Side-chain substitutions in a minibinder against dihydroneopterin aldolase

The target is dihydroneopterin aldolase from Streptococcus.

Target sequence: MDKIVLEGCRFYGYHGAFKEEQTLGQIFLVDLELSVDLQAASLSDQLTDTVHYGMVFDSVRQLVEGEKFILIERLAGAICEQLFNEFPPIEAIKVAIKKENPPIAGHYKAVGIELERQR

Starting binder sequence: RSPAERAASKRKHNFLVARFKLNARDRVEYEAPRKTKAQILNIVRETKDGLVKLMRDDGIGSEADIEEFIEDFKDFLPELAERIDELNRENQ

Predicted starting complex, target first:
């Protein structure tokens, strides 16, 4: 299946189980792979035959900035729900959400989750 | 409170202050393309107020520790203001 990719998206949000995460916020890294049949767009050169990744980006930003979830798994689920509802041609979504600086002492580049959903 | 409990409380206080500063710098970078300097600095002040409330409510650090942070914040805010000015110059 063809894919639309948004990689390395950064949004500021307040998701997390720790009170300090809910108070201070932090940057969340979001990666998306959207399964969409791109054959028509690849032949027609028409914007109406694809999914606008700029609109996808803004939809995800709205959720990450506007909601406050305890679990980033819940945030990932909400992203999938909203994208399926808003963009009918999307057949499947793979989403990764990571925190680079959670309030956890230690040495790591990031912690996070990756989940997949089918329509 | 025992001496060990006071020390642990102070360590958590110091950890949260350090995280506040890190997150504030990230917030400046994130918001600079979309918001005015005054808006960004106000967000940082509100975040500082929220952290002070959290620390007082949960007993994180002594009142003296918290007052020291509030005083330190007065010097930190101009650092962020200068960084915003730098970012605005780069993005003209």
């Amino acid at each position: 299946m063809d894919k639309i990719v948004l990689e390395g998206c950064r949004f500021y949000g307040y998701h997390g189980a720790f009170k300090e995460e809910q108070t201070l916020g932090q940057i969340f890294l979001v990666d998306l792979e959207l399964s969409v049949d791109l054959q028509a767009a690849s032949l027609s050169d028409q914007l109406t035959d694809t999914v606008h990744y700029g609109m996808v980006f803004d939809s995800v930003r709205q959720l990450v900035e506007g909601e406050k979830f305890i679990l980033i798994e819940r945030l990932a689920g909400a992203i999938c729900e909203q994208l399926f509802n808003e963009f009918p041609p999307i057949e499947a979504i793979k989403v990764a959400i990571k925190k680079e600086n959670p309030p956890i002492a230690g040495h790591y580049k990031a912690v996070g989750i990756e989940l997949e959903r089918q329509r | 409170r025992s001496p060990a409990e006071r020390a642990a409380s102070k360590r958590k206080h110091n950890f949260l202050v350090a995280r506040f500063k890190l997150n504030a710098r990230d917030r400046v970078e994130y918001e600079a393309p979309r918001k005015t300097k005054a808006q960004i600095l106000n967000i940082v002040r509100e975040t500082k107020d929220g952290l002070v409330k959290l620390m007082r409510d949960d007993g994180i650090g002594s009142e003296a520790d918290i007052e020291e942070f509030i005083e330190d914040f007065k010097d930190f805010l101009p650092e962020l203001a200068e960084r915003i000015d730098e970012l605005n110059r780069e993005n003209q």

Every structure and binding outcome here is a computed prediction, and none has been measured.

Trial 1. The binder takes threonine in place of Gly50 and tyrosine in place of Leu51, both in helix 2, and scores below the starting design. Both new side chains rest against target Leu24, but binder Phe20 and Thr47 lose their hold on that residue. The added bulk may crowd out neighbours that already cover this leucine. The starting design remains the current lead.

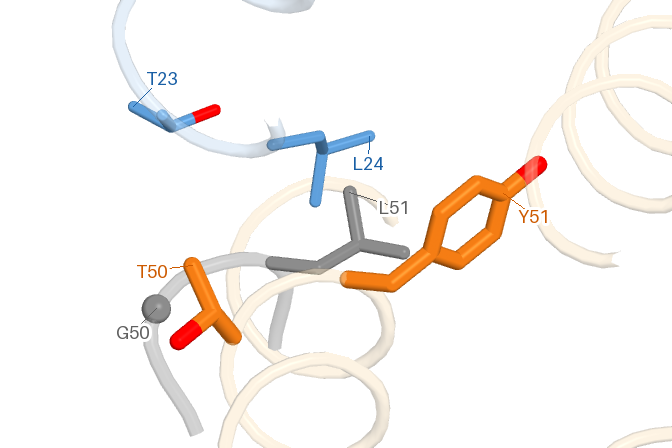
Threonine in place of Gly50 and tyrosine in place of Leu51 near target Thr23 and Leu24, with old side chains gray, new ones orange and target residues blue. Throughout, dashed lines are the polar contacts of just the one model drawn; the text follows the consensus of the predictions, so the two can differ.

Trial 2. With arginine in place of Lys12 and tyrosine in place of Phe15, both in binder helix 1, the modelled interface improves. The lysine hardly reaches target Glu20, whereas the longer arginine forms a salt bridge with it. The tyrosine only grazes target Pro103, against which the phenylalanine was seated. The salt bridge is the likelier source of the gain, although the substitutions are not tested separately. Both carry forward.

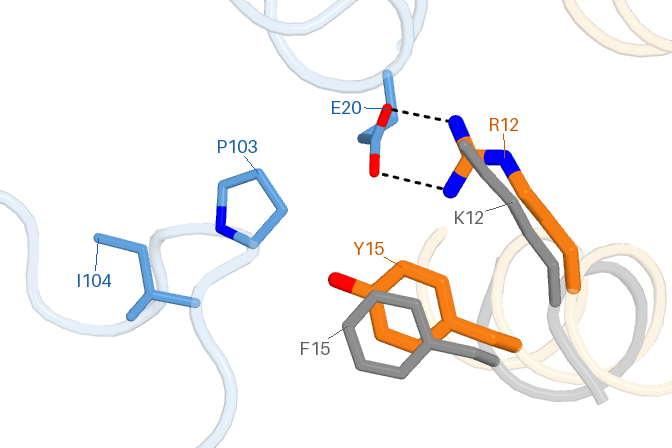
Arginine in place of Lys12 and tyrosine in place of Phe15, with target Glu20, Pro103 and Ile104.

Trial 3. Serine in place of binder Arg19, with histidine in place of Leu54, is predicted to weaken binding greatly. The arginine lies along target Glu20, Leu24 and Pro103 and hydrogen-bonds to the backbone of Asn101. Serine manages only a faint contact with Leu24. Since the histidine still meets target Lys19, as the leucine did, the emptied space at binder position 19 is the more probable cause.

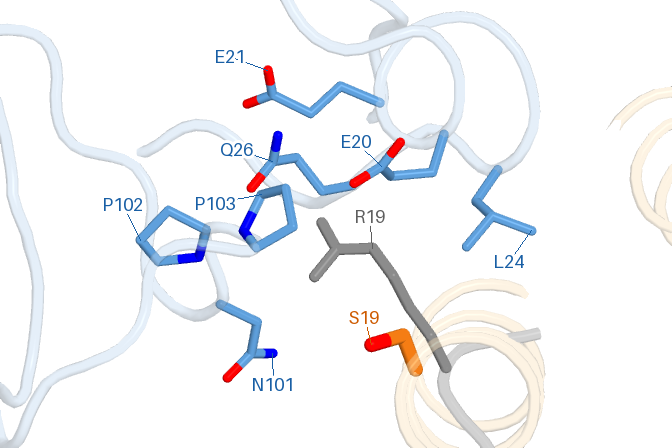
Serine in place of Arg19, with target Glu20, Leu24, Asn101 and Pro103.

Trial 4. Methionine in place of Tyr15 and lysine in place of Leu16, neighbours in binder helix 1, score far below the current lead. No reliable binding arrangement emerges, so the new contacts are unknown. The leucine had rested against target Glu20, and offering that acidic residue a positive charge is evidently not enough in this combination.

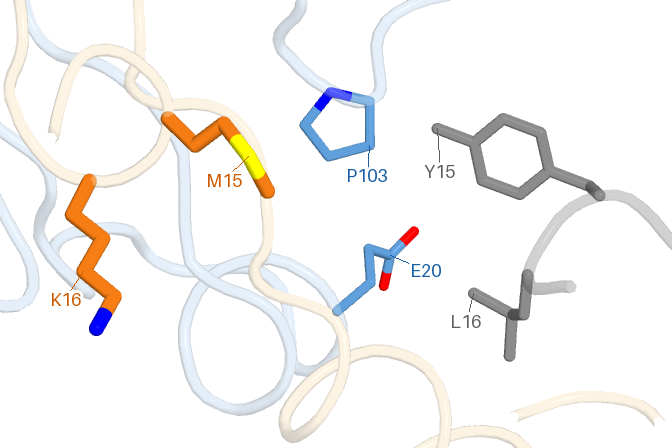
Methionine in place of Tyr15 and lysine in place of Leu16, laid onto the current lead's pose beside target Glu20 and Pro103.

Trial 5. Binder helix 1 receives histidine in place of Tyr15, tyrosine in place of Arg19, valine in place of Asn23 and methionine in place of Arg27. The set is predicted to be harmless, but brings no gain and is not kept. The new tyrosine preserves the hydrogen bond to the backbone of target Asn101, while the histidine finds no steady partner. Hydrogen bonds to target Gly25 and Tyr14 disappear, but the valine nestles against target Tyr12, Leu24 and Gln26, and the methionine stays on Tyr12. New packing may offset the lost polar contacts.

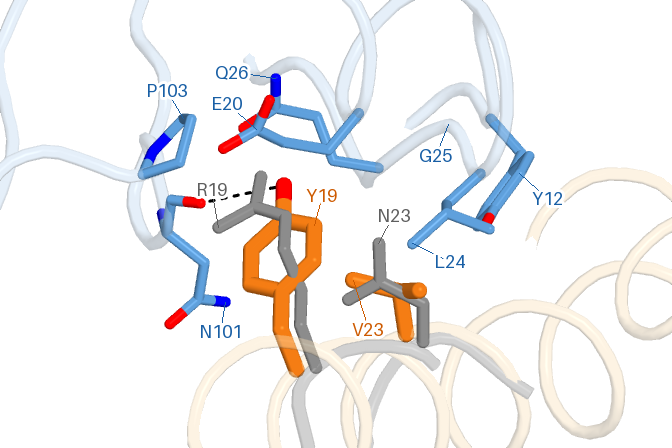
Tyrosine in place of Arg19 and valine in place of Asn23, with target Tyr12, Leu24, Gln26 and Asn101.

Trial 6. The binder carries glutamine in place of both Asn23 and Arg27, histidine in place of Tyr30 and tryptophan in place of Asp58. It scores far below the current lead and cannot be placed on the target with confidence. The original side chains supply hydrogen bonds to target Gly25, Tyr14 and Glu65 and a salt bridge to target Lys19. With all of them changed at once, no single substitution can be blamed.

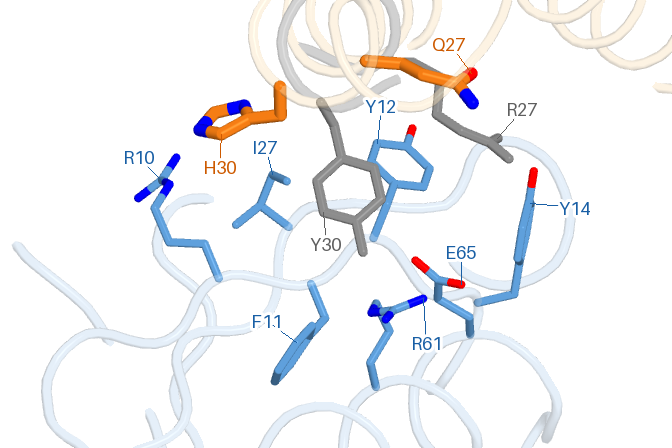
Glutamine in place of Arg27 and histidine in place of Tyr30, laid onto the current lead's pose near target Phe11, Tyr12, Tyr14 and Glu65.

Trial 7. Tyrosine in place of binder Arg19, now with lysine in place of Leu51, is predicted to be very harmful. The binder's position on the target becomes uncertain. The same tyrosine was tolerated in trial 5, so suspicion falls on the lysine, which puts a charge where a nonpolar side chain covered target Leu24.

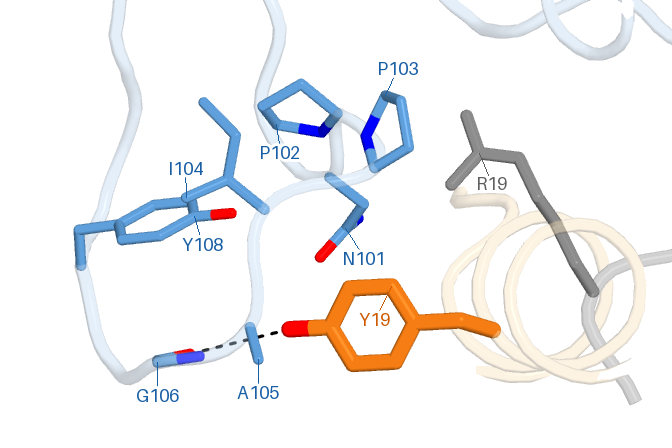
Tyrosine in place of Arg19, with the target stretch from Asn101 to Gly106.

Trial 8. When the binder has glutamate in place of Leu16 and lysine in place of Arg19, the modelled interface deteriorates sharply. The glutamate lies against target Glu20 as the leucine did, but now two negative charges sit together and probably repel. The lysine keeps the hydrogen bond to the backbone of target Asn101, yet lacks the arginine's packing with Glu20 and Pro103, so it may share the blame.

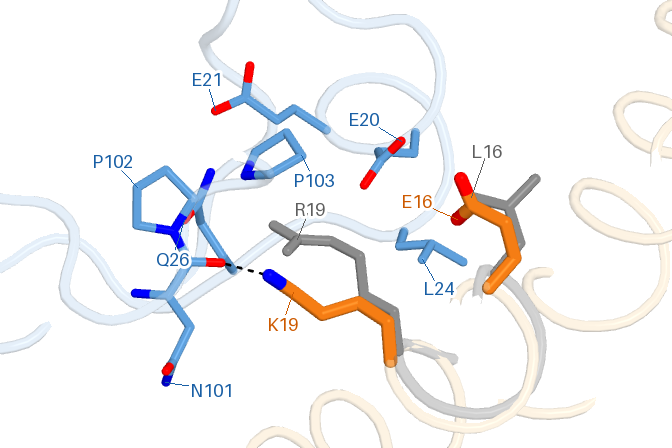
Glutamate in place of Leu16 and lysine in place of Arg19, with target Glu20, Leu24, Asn101 and Pro103.

Trial 9. Tyrosine in place of Asn23 and leucine in place of Arg27, a turn apart on binder helix 1, are predicted to weaken binding substantially. The tyrosine trades the asparagine's hydrogen bond to the backbone of target Gly25 for one to Asn101. The leucine stays against target Tyr12 but cannot bond to Tyr14. Binder Arg19 also loses contact with target Glu20 and Leu24, which suggests that the large ring disturbs its neighbour.

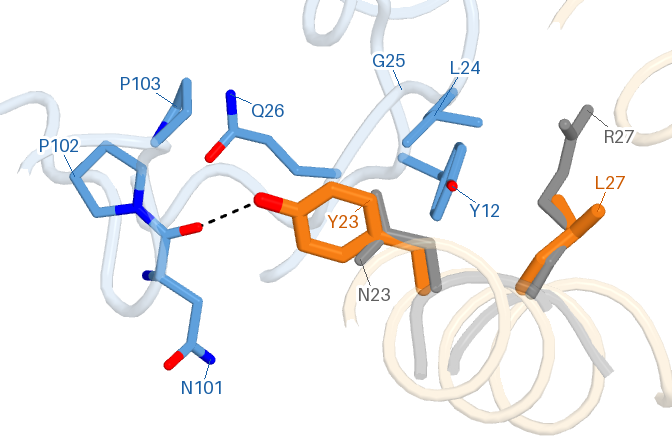
Tyrosine in place of Asn23 and leucine in place of Arg27, with target Tyr12, Leu24, Gly25 and Asn101.

Trial 10. A binder with glycine in place of Arg19 and phenylalanine in place of Tyr30 scores far below the current lead. Glycine gives up nearly all the arginine's contacts and may also loosen the helix. Phenylalanine still meets target Phe11 and Tyr12, but loses target Ile27 and has no hydroxyl to bond with Glu65. Either substitution could be costly.

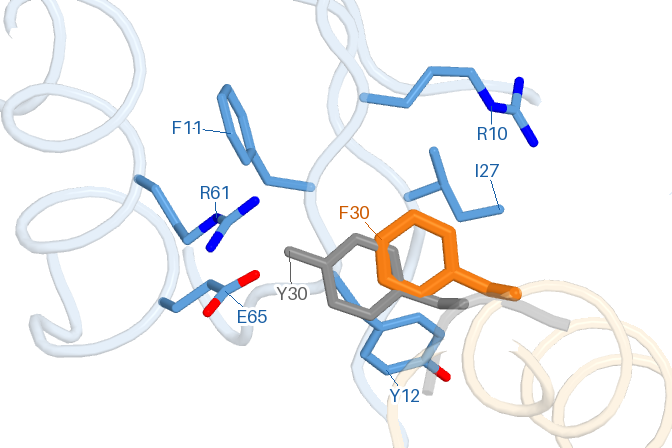
Phenylalanine in place of Tyr30, with target Phe11, Tyr12, Ile27 and Glu65.

Trial 11. The binder substitutions are leucine in place of Arg19, arginine in place of Asn23, asparagine in place of Glu31 and glutamate in place of Asp85. The variant scores about level with the current lead, which stays. Leucine retains the packing against target Glu20 and Leu24, while the new arginine bonds to the backbone of both Gly25 and Asn101, perhaps taking over part of the old arginine's role. Binder positions 31 and 85 have no lasting target contact before or after.

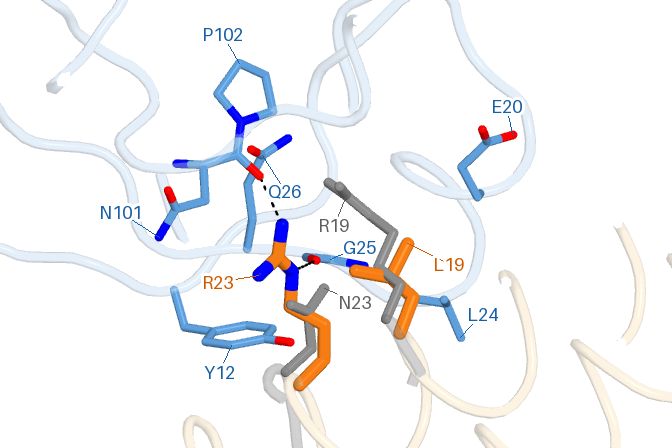
Leucine in place of Arg19 and arginine in place of Asn23, with target Glu20, Leu24, Gly25 and Asn101.

Trial 12. Leucine in place of binder Arg19, paired with glutamine in place of Asp58, is predicted to be harmless, though not helpful. The leucine fits against target Leu24, Asn101 and Pro103, and binder Tyr15 now settles onto Pro103 and bonds to the backbone of Pro102 and Ile104. On helix 2, the glutamine forfeits the salt bridge to target Lys19. Gain and loss may cancel, and neither substitution is kept.

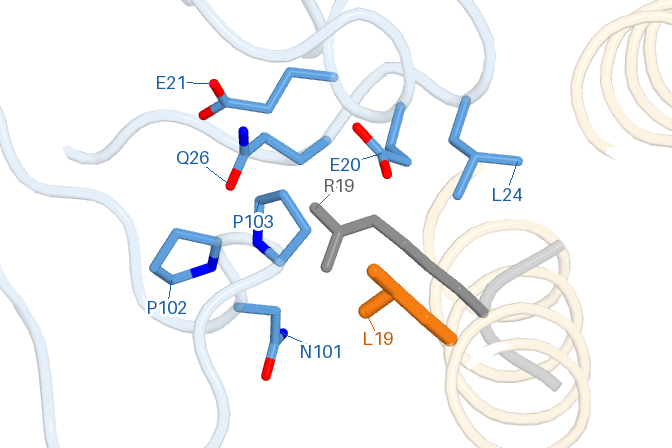
Leucine in place of Arg19, with target Leu24, Asn101, Pro102 and Pro103.

Trial 13. Phenylalanine in place of binder Tyr15 and tyrosine in place of Leu54 make the modelled interface deteriorate severely. The phenylalanine sits on target Pro103, as in the starting design. The tyrosine keeps the leucine's contact with target Lys19, but binder Asp58 loses its salt bridge to that lysine. The bulkier ring on helix 2 may interfere with the charge pair.

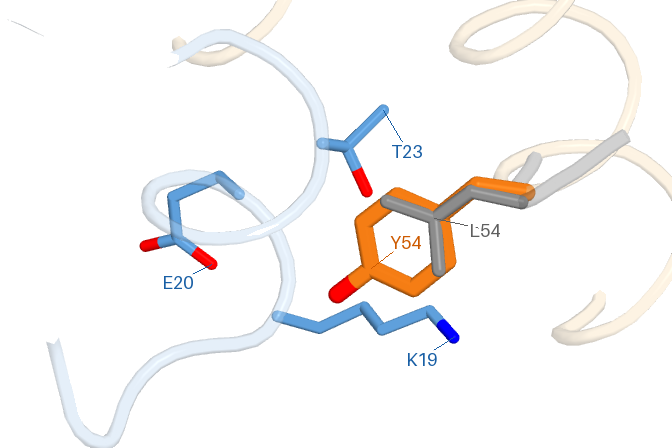
Tyrosine in place of Leu54, with target Lys19, Glu20 and Thr23.

Trial 14. The binder takes glutamate in place of Arg12, valine in place of Arg27, alanine in place of Leu54 and glutamine in place of Asp58. Together they are predicted to be very harmful. The salt bridges to target Glu20 and Lys19 vanish, as does the hydrogen bond to Tyr14, and alanine falls short of the target. The binder shifts position, plausibly because so little now holds it to the target's helix.

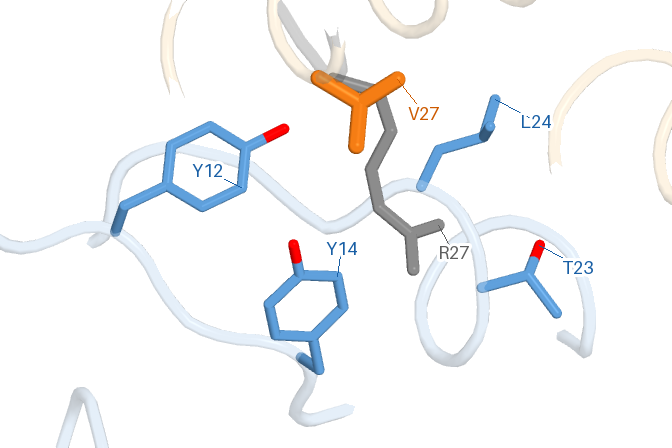
Valine in place of Arg27, with the old binder laid onto the new pose near target Tyr12, Tyr14 and Leu24.

Trial 15. Leucine in place of both Arg19 and Arg27 in binder helix 1 is predicted to strengthen binding. The arginines' hydrogen bonds go, but binder Leu19 lies against target Leu24, Asn101 and Pro103, and binder Leu27 against target Tyr12. Binder Tyr15 again bonds to the backbone of target Pro102 and Ile104. This echo of trial 12 suggests that a compact nonpolar residue at position 19 lets the ring engage the target's loop, this time with binder Asp58 retained. Both leucines join the current lead.

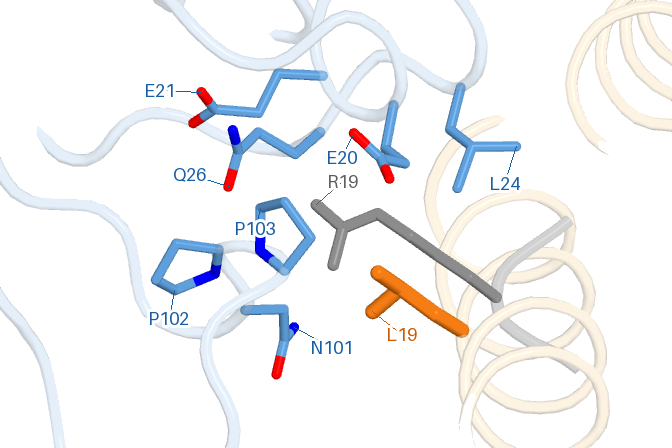
Leucine in place of Arg19, with target Glu20, Leu24, Asn101 and Pro103.

Trial 16. With phenylalanine in place of Tyr15, serine in place of Ala18, methionine in place of Ala24 and phenylalanine in place of Leu51, the binder scores above the current lead. Its Phe15 exchanges the tyrosine's hydrogen bonds for broader nonpolar contact along target Pro103, Ile104 and Ala105. Its Phe51 covers target Leu24, as the leucine did. The methionine merely brushes the target, and the serine has no steady contact. Better hydrophobic fit is a reasonable inference, but the credit belongs to the set, and all four carry forward.

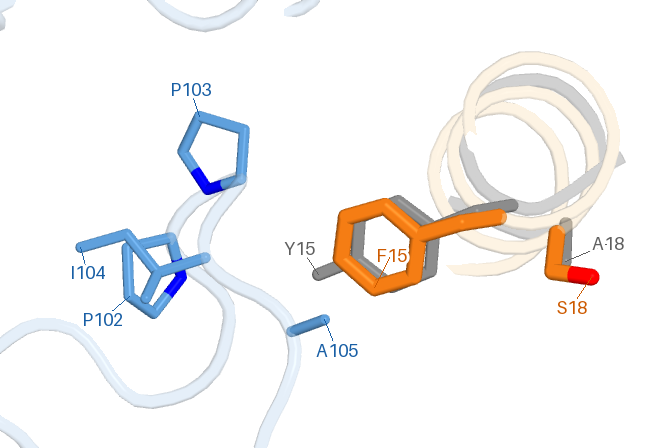
Phenylalanine in place of Tyr15 and serine in place of Ala18, with target Pro102 to Ala105.

Trial 17. Tryptophan in place of binder Leu19 and valine in place of Asn23 score about the same as the current lead and are not adopted. The tryptophan reaches further than the leucine, adding target Glu20, Glu21 and Gln26 and a hydrogen bond to the backbone of Asn101. However, the valine gives up the bond to target Gly25, and binder Arg12 loses one to the backbone of target Pro103. A wider footprint at one position need not improve the whole.

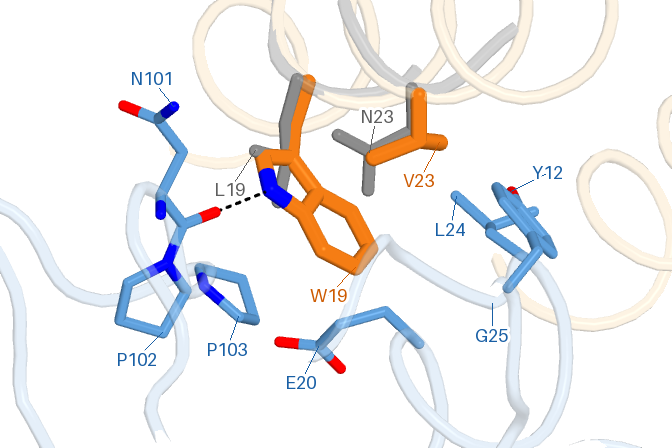
Tryptophan in place of Leu19 and valine in place of Asn23, with target Glu20, Leu24, Gly25 and Asn101.

Trial 18. Asparagine in place of binder Leu16 and threonine in place of Tyr30 are predicted to be harmful. The asparagine scarcely meets target Glu20, the leucine's partner. The threonine keeps only target Tyr12, losing the tyrosine's packing with Phe11 and Ile27 and its hydrogen bond to Glu65. Binder Arg34 gains a salt bridge to Glu65, but binder Glu31 also brings a like charge near it. The new pairing apparently cannot replace the lost packing.

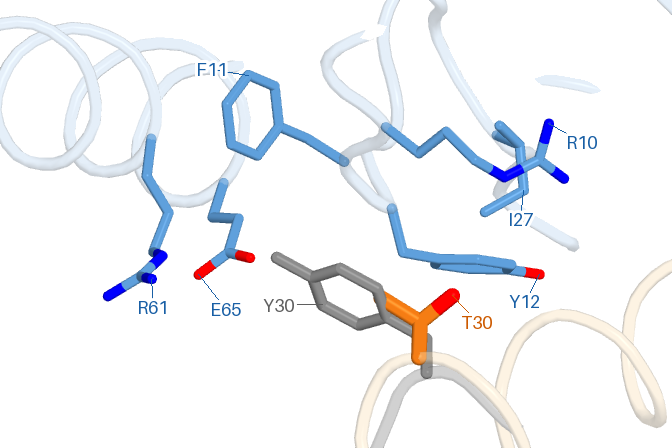
Threonine in place of Tyr30, with target Phe11, Tyr12, Ile27 and Glu65.

Trial 19. Given tryptophan in place of Phe20 and phenylalanine in place of Met24 in binder helix 1, the modelled interface deteriorates greatly. The tryptophan only skims target Leu24, where the smaller ring lay snugly, and the new phenylalanine loses even the methionine's light contacts. Binder Leu19 also comes away from Leu24. As in trial 1, extra bulk seems to disrupt the cluster around this target residue.

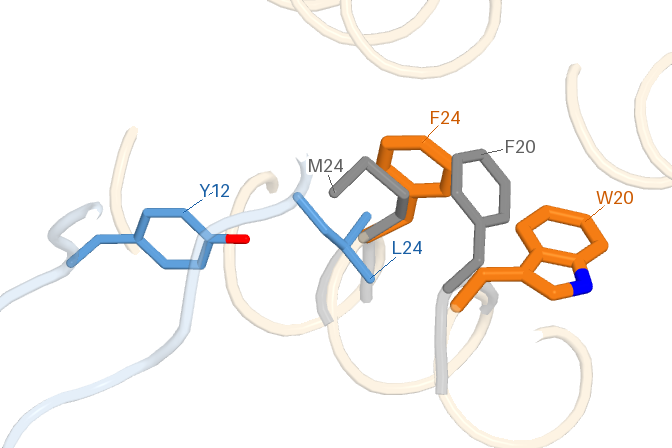
Tryptophan in place of Phe20 and phenylalanine in place of Met24, with target Tyr12 and Leu24.

The best design overall is that of trial 16, which scores far above the start and has a confidently predicted interface. It differs from the start by Arg12, Ser18, Leu19, Met24, Leu27 and Phe51, with position 15 back at phenylalanine.

Final binder sequence: RSPAERAASKRRHNFLVSLFKLNMRDLVEYEAPRKTKAQILNIVRETKDGFVKLMRDDGIGSEADIEEFIEDFKDFLPELAERIDELNRENQ

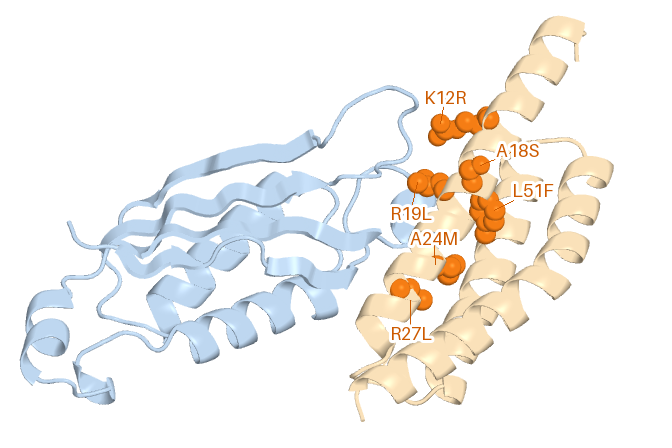
The whole final complex, with the target pale blue, the binder pale orange and the side chains that differ from the start as orange spheres.

The predictions favor a binder that surrounds target Leu24 with well-fitted nonpolar side chains, chiefly its Leu19, Phe20 and Phe51, supported by Thr47. Binder position 19 appears to need substance more than charge: leucine serves, and large rings can be tolerated. Binder Phe15 suits the nonpolar target loop from Pro103 to Ala105. On the target's strands, the favored arrangement has binder Leu27 against target Tyr12, and binder Tyr30 supplying both a ring for packing and a hydroxyl for target Glu65. Binder Asn23 bonds to the backbone of target Gly25, although valine and arginine pass there in some combinations.

At the target's helix, the predictions favor complementary charges backed by leucines: binder Arg12 and Leu16 at target Glu20, and binder Asp58 and Leu54 at target Lys19. In the binder, they argue against acidic residues at 12 or 16, a tiny residue at 19, a charge at 51, replacing Tyr30, and bulkier rings at 20, 23 or 54. Each of these warnings is inferred from substitutions made in combination.